Variants of a minibinder against glutathione transferase

Our target is a glutathione transferase from Endopterygota: MPMGQMPVLEVDGKRVHQSLAMCRYVAKQINLAGDNPLEALQIDAIVDTINDFRLKIAIVAYEPDDMVKEKKMITLNNEVIPFYLTKLNVIAKENNGHLVLGKPTWADVYFAGILDYLNYLTKTNLLENFPNLQEVVNKVLDNENIKAYIAKRPITEV

The starting minibinder is: VNLEDYGIDPDLEDDDLLVIEIEEPDEEPAVIVLPANYGEPDGKVSEKLLRYIAENADKILAAAFRLIRAGKNSNVTIRLYKLSRRSRRRQ

Predicted starting complex, target first:
């Protein structure tokens, strides 16, 4: 059972790390992983920041004590989410609707790929007030194969 | 895997291919093919494989997206393996 059998954060972390490694390798093949080691480092740094944001959401969302979870959700919504999304939204503006290097990278794909999951965990539309981040996601979702996949496989319960 | 079902020439000249299969319940498998020798100083990638990658970049991007979503929320099976030239010819 997803909620009662294992520490949710540990399971989430293991699956995410394996997926990130494969995604990075695939991205290298289609020129989404940077043109040199310094660019690759910059992409990895942004992906790490996005992953830190995801983990901070996940630790609150999977808190088993309802009263503790409610208190943590207040801090998450009022401080953590605005802090990360405001910074990332500025980055997206400075990078012409991308999260790094001013061009498409797998950081954009990663953010777009986890967004529905994060919206589900927070019970919100995280990008409602962050138009530059919405542009990042929209550019990724302009891919017709991704559109078709999402239409068949909306994220529901975890 | 039958590469022809996914529009991939089974007679590619490359010695080894890296195959990624993504399987989900009630969904056709996503199959993408990459060079197995990526990053080697002397690694050569056939023109046909480079053309396949260029022509299918959108599908390959979608596979990366699916790998990311599979990290938590699905009964997704991911298979990663090398496929030799000999194996491709026998299918």
């Amino acid at each position: 059972m997803p909620m009662g059998q294992m520490p949710v954060l540990e399971v989430d972390g293991k699956r995410v790390h394996q997926s990130l490694a494969m995604c990075r390798y695939v991205a290298k093949q289609i020129n989404l992983a940077g043109d040199n080691p310094l660019e690759a480092l910059q992409i990895d740094a942004i992906v790490d920041t996005i992953n830190d944001f995801r983990l901070k959401i996940a630790i609150v969302a999977y808190e088993p004590d309802d009263m503790v979870k409610e208190k943590k959700m207040i801090t998450l919504n009022n401080e953590v989410i605005p802090f990360y999304l405001t910074k990332l939204n500025v980055i997206a503006k400075e990078n012409n609707g991308h999260l790094v290097l001013g061009k498409p990278t797998w950081a954009d794909v990663y953010f777009a790929g986890i967004l529905d999951y994060l919206n589900y965990l927070t019970k919100t539309n995280l990008l409602e007030n962050f138009p530059n981040l919405q542009e990042v996601v929209n550019k990724v979702l302009d891919n017709e194969n991704i559109k078709a996949y999402i239409a068949k496989r909306p994220i529901t319960e975890v | 895997v039958n590469l022809e079902d996914y529009g991939i020439d089974p007679d590619l000249e490359d010695d080894d291919l890296l195959v990624i299969e993504i399987e989900e319940p009630d969904e056709e498998p996503a199959v993408i093919v990459l060079p197995a020798n990526y990053g080697e100083p002397d690694g050569k990638v056939s023109e046909k494989l480079l053309r396949y990658i260029a022509e299918n970049a959108d599908k390959i991007l979608a596979a990366a997206f699916r790998l990311i979503r599979a990290g938590k929320n699905s009964n997704v099976t991911i298979r990663l393996y090398k496929l030799s030239r000999r194996s491709r010819r026998r299918q």

Every structure and every effect on binding here comes from computation rather than experiment.

1. We begin with L18F, at a binder strand leucine that rests against target Tyr25. The substitution is predicted to be harmless, but brings no gain, so the starting design remains the incumbent. Phenylalanine meets the same tyrosine, as binder Tyr38 now does, suggesting that either hydrophobic side chain serves here.

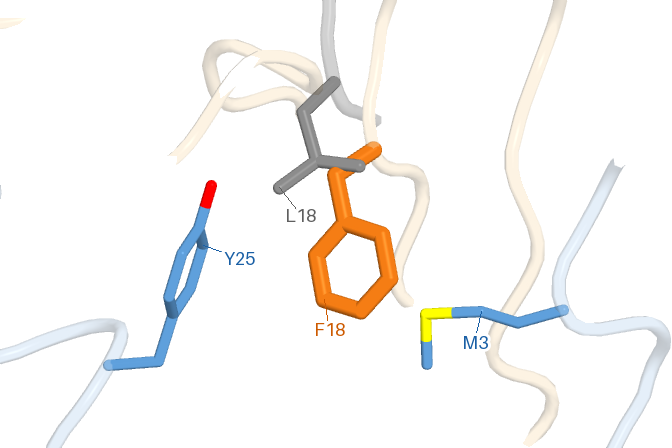
L18F is shown near target Met3 and Tyr25, with the old side chain gray, the new one orange and target residues blue. Throughout, dashed lines are the polar contacts of just the one model drawn; the discussion ignores those that don't recur across predictions.

2. Next come E24V and I53T. Binder Glu24, in a loop, hydrogen-bonds to target Tyr149 and forms a salt bridge with Arg153, while binder Ile53 grazes target Gln29 and Ile30. The pair is predicted to be harmful. Threonine keeps those faint contacts, but valine merely leans on Arg153, so the lost polar bonds are a plausible cause.

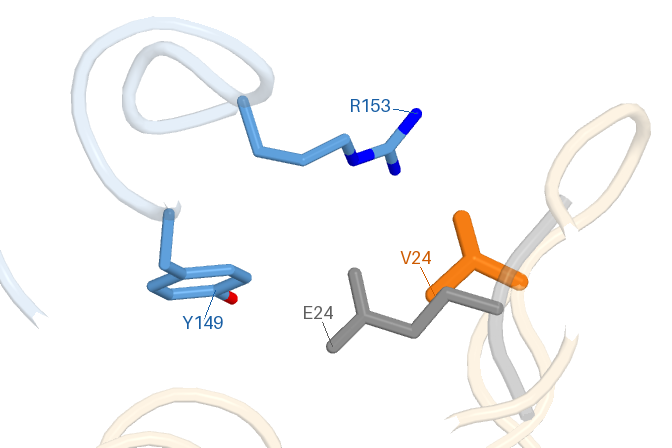
E24V is shown with target Tyr149 and Arg153.

3. In the binder's second helix, I60V and L61K replace two residues touching target Ile30, with the leucine also reaching Val109. The predicted effect is very harmful, and no reliable bound arrangement emerges. Burying lysine's charge against hydrophobic residues may be responsible, though we cannot separate that from shortening the isoleucine.

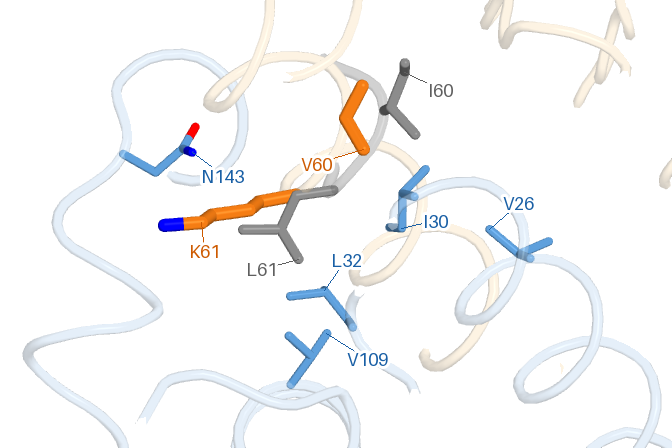
L61K and I60V appear with target Val26, Ile30, Leu32 and Val109.

4. Now take I32M, at a binder strand position with no steady hold on the target. It is predicted to be harmless, and the incumbent stays. The longer methionine reaches target Val26, so an added contact need not mean a better design.

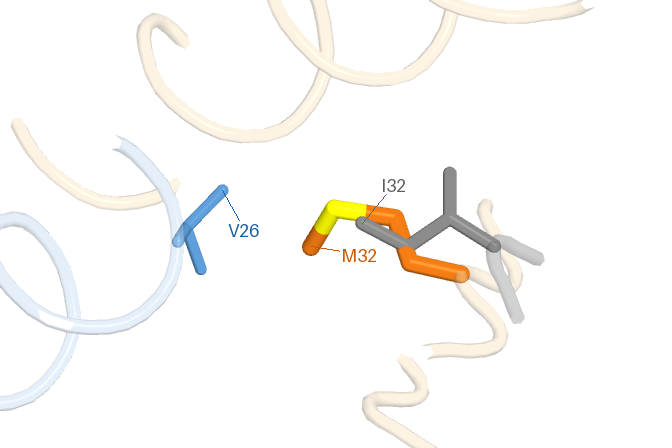
I32M is shown beside target Val26.

5. F65S changes a helix residue whose ring sits among target Val109, Ala112, Gly113, Leu141, Ile146, Tyr149 and Ile150. This is predicted to be very harmful, leaving the binder's placement uncertain. Small, polar serine presumably cannot fill this hydrophobic pocket.

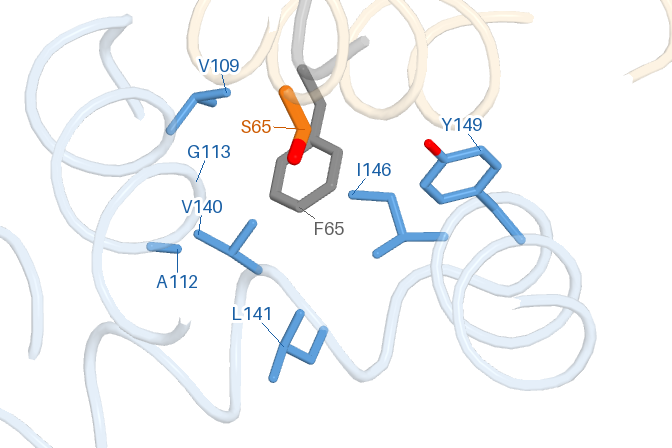
F65S appears among target Val109, Ala112, Leu141, Ile146 and Tyr149.

6. This candidate combines E24V with A57I. The glutamate bonds to target Tyr149 and Arg153, and the helix alanine just brushes target Ile30. Together they are predicted to be very harmful, with no dependable complex to inspect. Isoleucine may crowd the helix against the target, compounding the glutamate's loss.

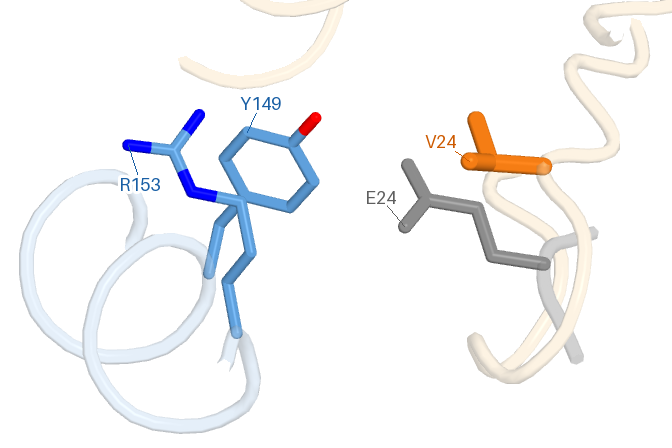
Target Tyr149 and Arg153 are drawn around E24V.

7. G71A and S74P alter the binder's second helix and the following loop, where both old residues skim target Arg15. The pair is predicted to be helpful and gives us a new incumbent. Alanine lightly meets target Pro7 and Ser19, and proline rests on Gln5, although binder Arg69 loses its salt bridge to target Asp116. Both substitutions restrict the backbone, so either might steady this region.

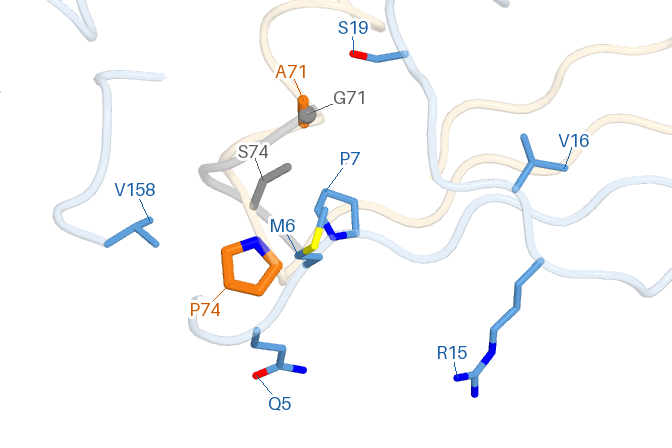
G71A and S74P appear with target Gln5, Pro7, Arg15 and Ser19.

8. Consider G7D with Y81F. The loop glycine has no lasting target contact, and the strand tyrosine grazes target Asp12. The combination is predicted to be harmful. Phenylalanine brushes target Asp12 and Gly13, and binder Glu27 gains contact with target Arg153, but none of this explains the decline.

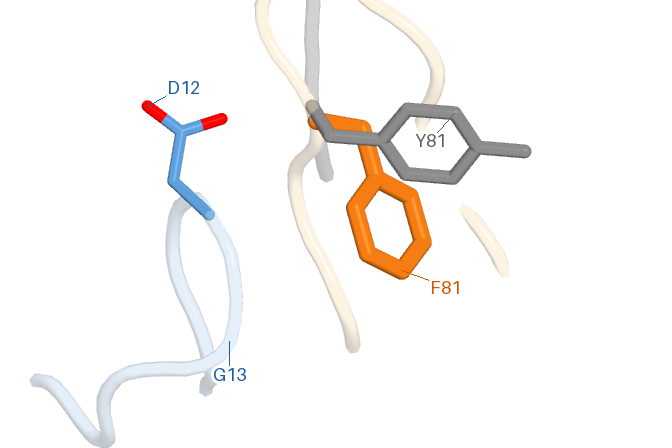
Y81F is shown beside target Asp12 and Gly13.

9. Next we have D58Q and V76A. The aspartate's backbone hydrogen-bonds to target Asn143, while the loop valine skims target Pro7 and Val8. These are predicted to be helpful, and both join the incumbent. Glutamine keeps the backbone bond and adds one from its side chain, while alanine grazes target Arg15. Binder Arg69 also regains its bridge to target Asp116. The added bonds may contribute, though neither substitution is tested alone.

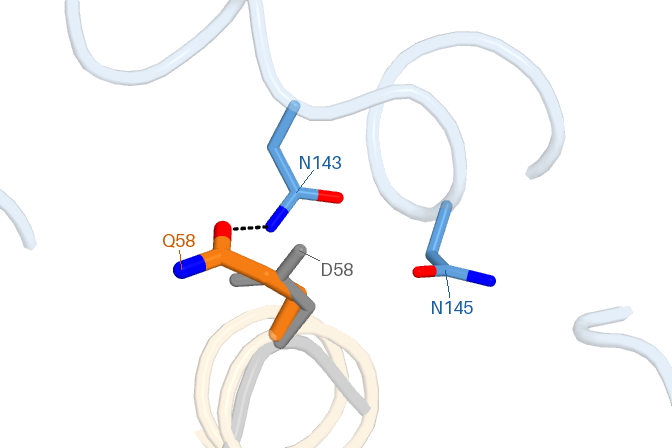
D58Q appears with target Asn143 and Asn145.

10. E28K changes a loop residue without a steady target partner, and R66P replaces a helix arginine lying against target Tyr149. The prediction is that they are very harmful. No trustworthy bound structure results, plausibly because proline, lacking a backbone amide hydrogen, disrupts the helix right beside binder Phe65.

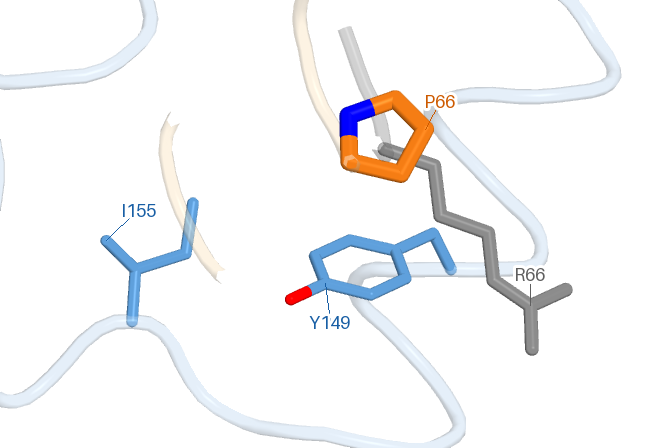
R66P is shown with target Tyr149 and Ile155.

11. E24K and E27Q replace two loop glutamates that touch target Tyr149, the first also hydrogen-bonding to it. This pairing is predicted to be harmful. Both new residues turn to target Glu157, lysine through a salt bridge and glutamine through a hydrogen bond. An acidic loop may simply suit the neighborhood of target Arg153 better.

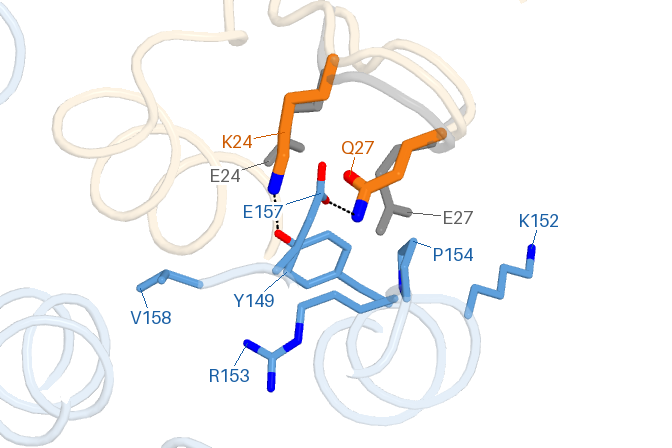
E27Q and E24K appear with target Tyr149, Arg153 and Glu157.

12. With K59M and R66W, we change a helix lysine that brushes target Asn145 and the arginine against target Tyr149. They are predicted to be very harmful. Methionine still brushes Asn145, and tryptophan both touches and hydrogen-bonds to Tyr149, but binder Glu24 and Glu27 lose that tyrosine. The bulky ring may displace their loop, though the contacts hardly explain so large a drop.

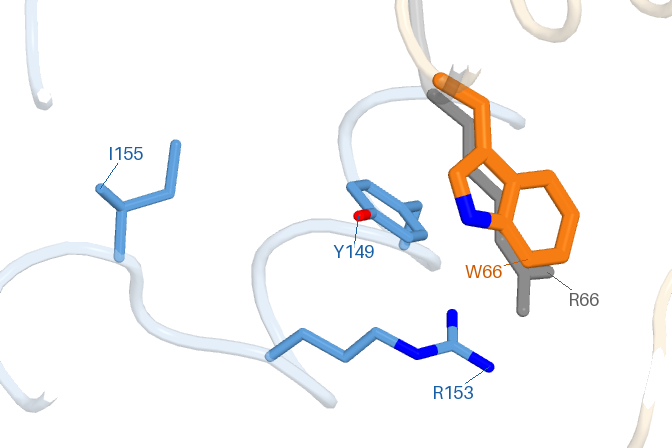
R66W is drawn with target Tyr149, Arg153 and Ile155.

13. Y6D alters a loop tyrosine with no steady target contact, while I60M alters the isoleucine on target Ile30. The predicted effect is harmful. Methionine still meets Ile30, but binder Lys72 loses target Val16 and a salt bridge to Asp12. The cause is unclear, although losing the tyrosine might unsettle the binder's own fold.

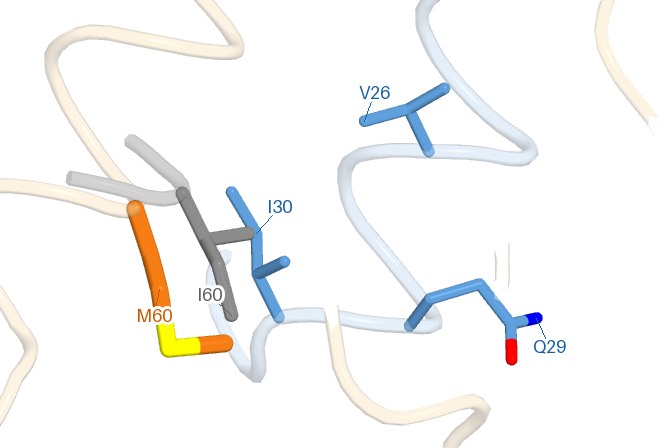
I60M appears near target Val26, Gln29 and Ile30.

14. F65L returns us to the ring surrounded by target Ala112, Gly113, Leu141, Ile146, Tyr149 and Ile150. Leucine is predicted to be very harmful, and the binder cannot be placed reliably. Since serine fares similarly, the pocket seems to need phenylalanine's size and flat shape as well as its hydrophobicity.

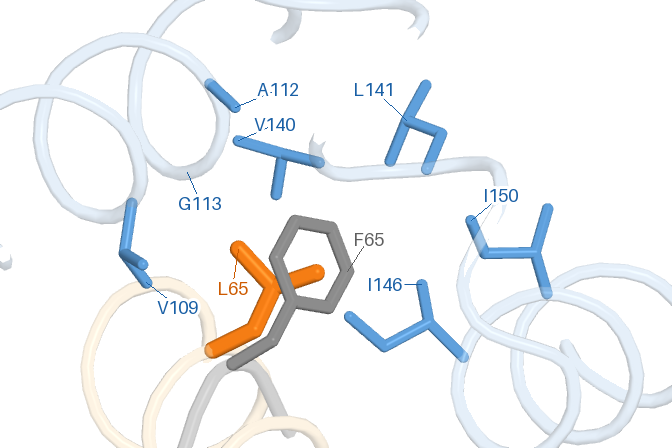
F65L is shown among target Ala112, Gly113, Leu141, Ile146 and Ile150.

15. Next door, A64L replaces an alanine that only just reaches target Cys23, Val26 and Val109. It is predicted to be helpful and enters the incumbent. Leucine settles against those residues and target Ala27, probably filling spare hydrophobic space. Binder Ile32 and Leu67 gain contacts on the same patch. Binder Glu24 and Glu27 let go of target Tyr149, so those contacts appear dispensable here.

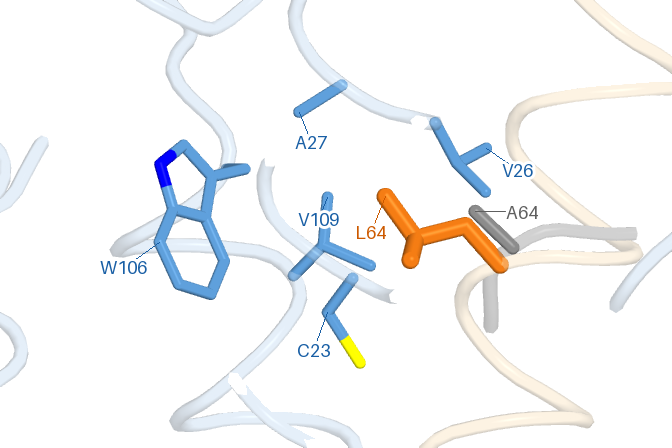
A64L appears with target Cys23, Val26, Ala27 and Val109.

16. Now we pair I53V with K72D. The isoleucine grazes target Gln29 and Ile30, and the lysine lies against target Tyr117 and the similarly charged Arg54. The pair is predicted to be harmless, leaving the incumbent in place. Valine rests on Gln29, while aspartate keeps Tyr117 and forms a salt bridge with Arg54. Losses elsewhere, including binder Leu64's contact with target Ala27, may offset the better charge match.

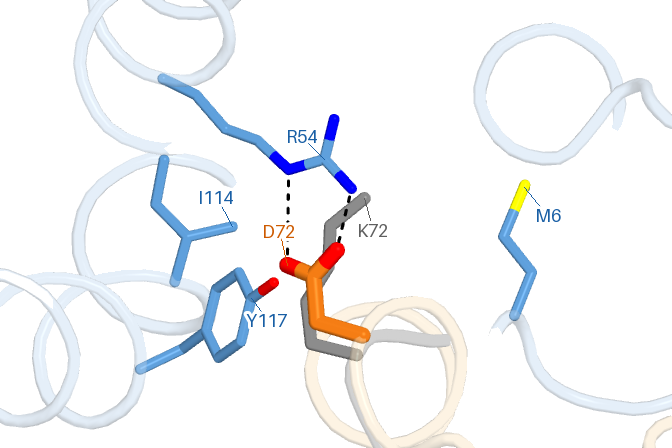
K72D is shown with target Arg54 and Tyr117.

17. L64D and R69M replace the leucine on target Cys23, Val26, Ala27 and Val109, and the arginine that touches target Gly113 and Arg153 and bridges to Asp116. The combination is predicted to be very harmful. The binder shifts, aspartate retains only Cys23 and Val26, and methionine gains target Tyr149 but cannot form the bridge. Burying a charge and losing an ion pair could both contribute.

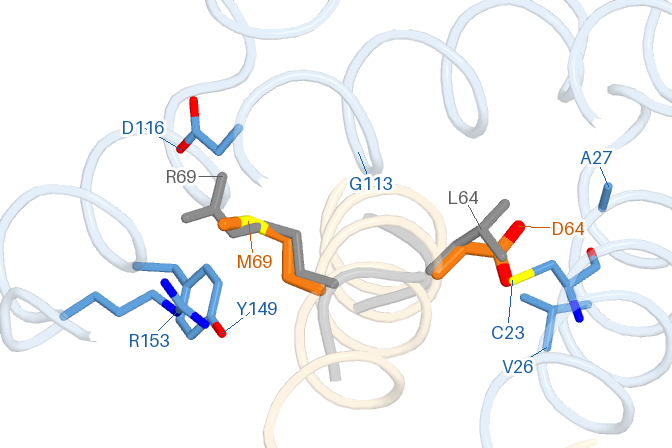
L64D and R69M appear with target Cys23, Val26, Gly113, Asp116 and Arg153.

The best design overall is candidate 15, which carries G71A, S74P, D58Q, V76A and A64L and is predicted to be far better than the start: VNLEDYGIDPDLEDDDLLVIEIEEPDEEPAVIVLPANYGEPDGKVSEKLLRYIAENAQKILAALFRLIRAAKNPNATIRLYKLSRRSRRRQ

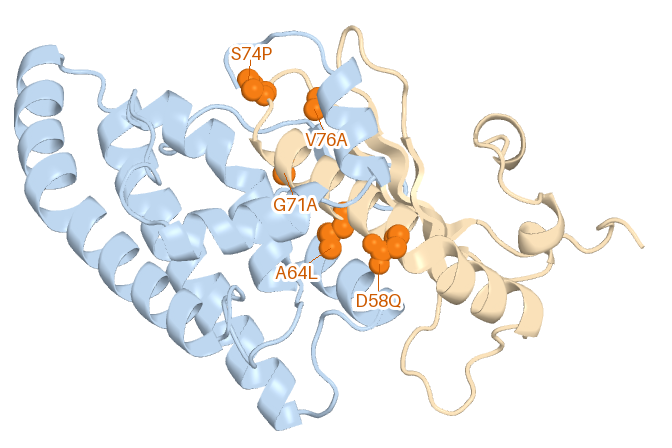
The final complex shows the target in pale blue and the binder in pale orange, with side chains that differ from the start as orange spheres.

So what does this target want? The predictions favor a hydrophobic face on the binder's second helix, with aromatic Phe65 in the pocket around target Ala112, Leu141 and Ile146, and Leu64 filling the space by target Cys23, Val26 and Val109. Binder Ile60, Leu61, Leu67 and Ile68 extend that face. In the final model, binder Leu18, Leu34 and Tyr38 cover target Tyr25, while binder Ala76, Ile78 and Leu80 pair their backbone with the target's from Val8 to Asp12.

Around this core, the predictions favor polar partners: binder Gln58 for target Asn143, binder Arg69 for target Asp116, and binder Glu24 and Glu27 near target Arg153. They also favor alanine and proline at binder positions 71 and 74, though all these preferences rest on paired substitutions. They argue against shrinking Phe65 and, less conclusively, against charge at binder position 61 or 64, bulk at 57, and proline or tryptophan at 66.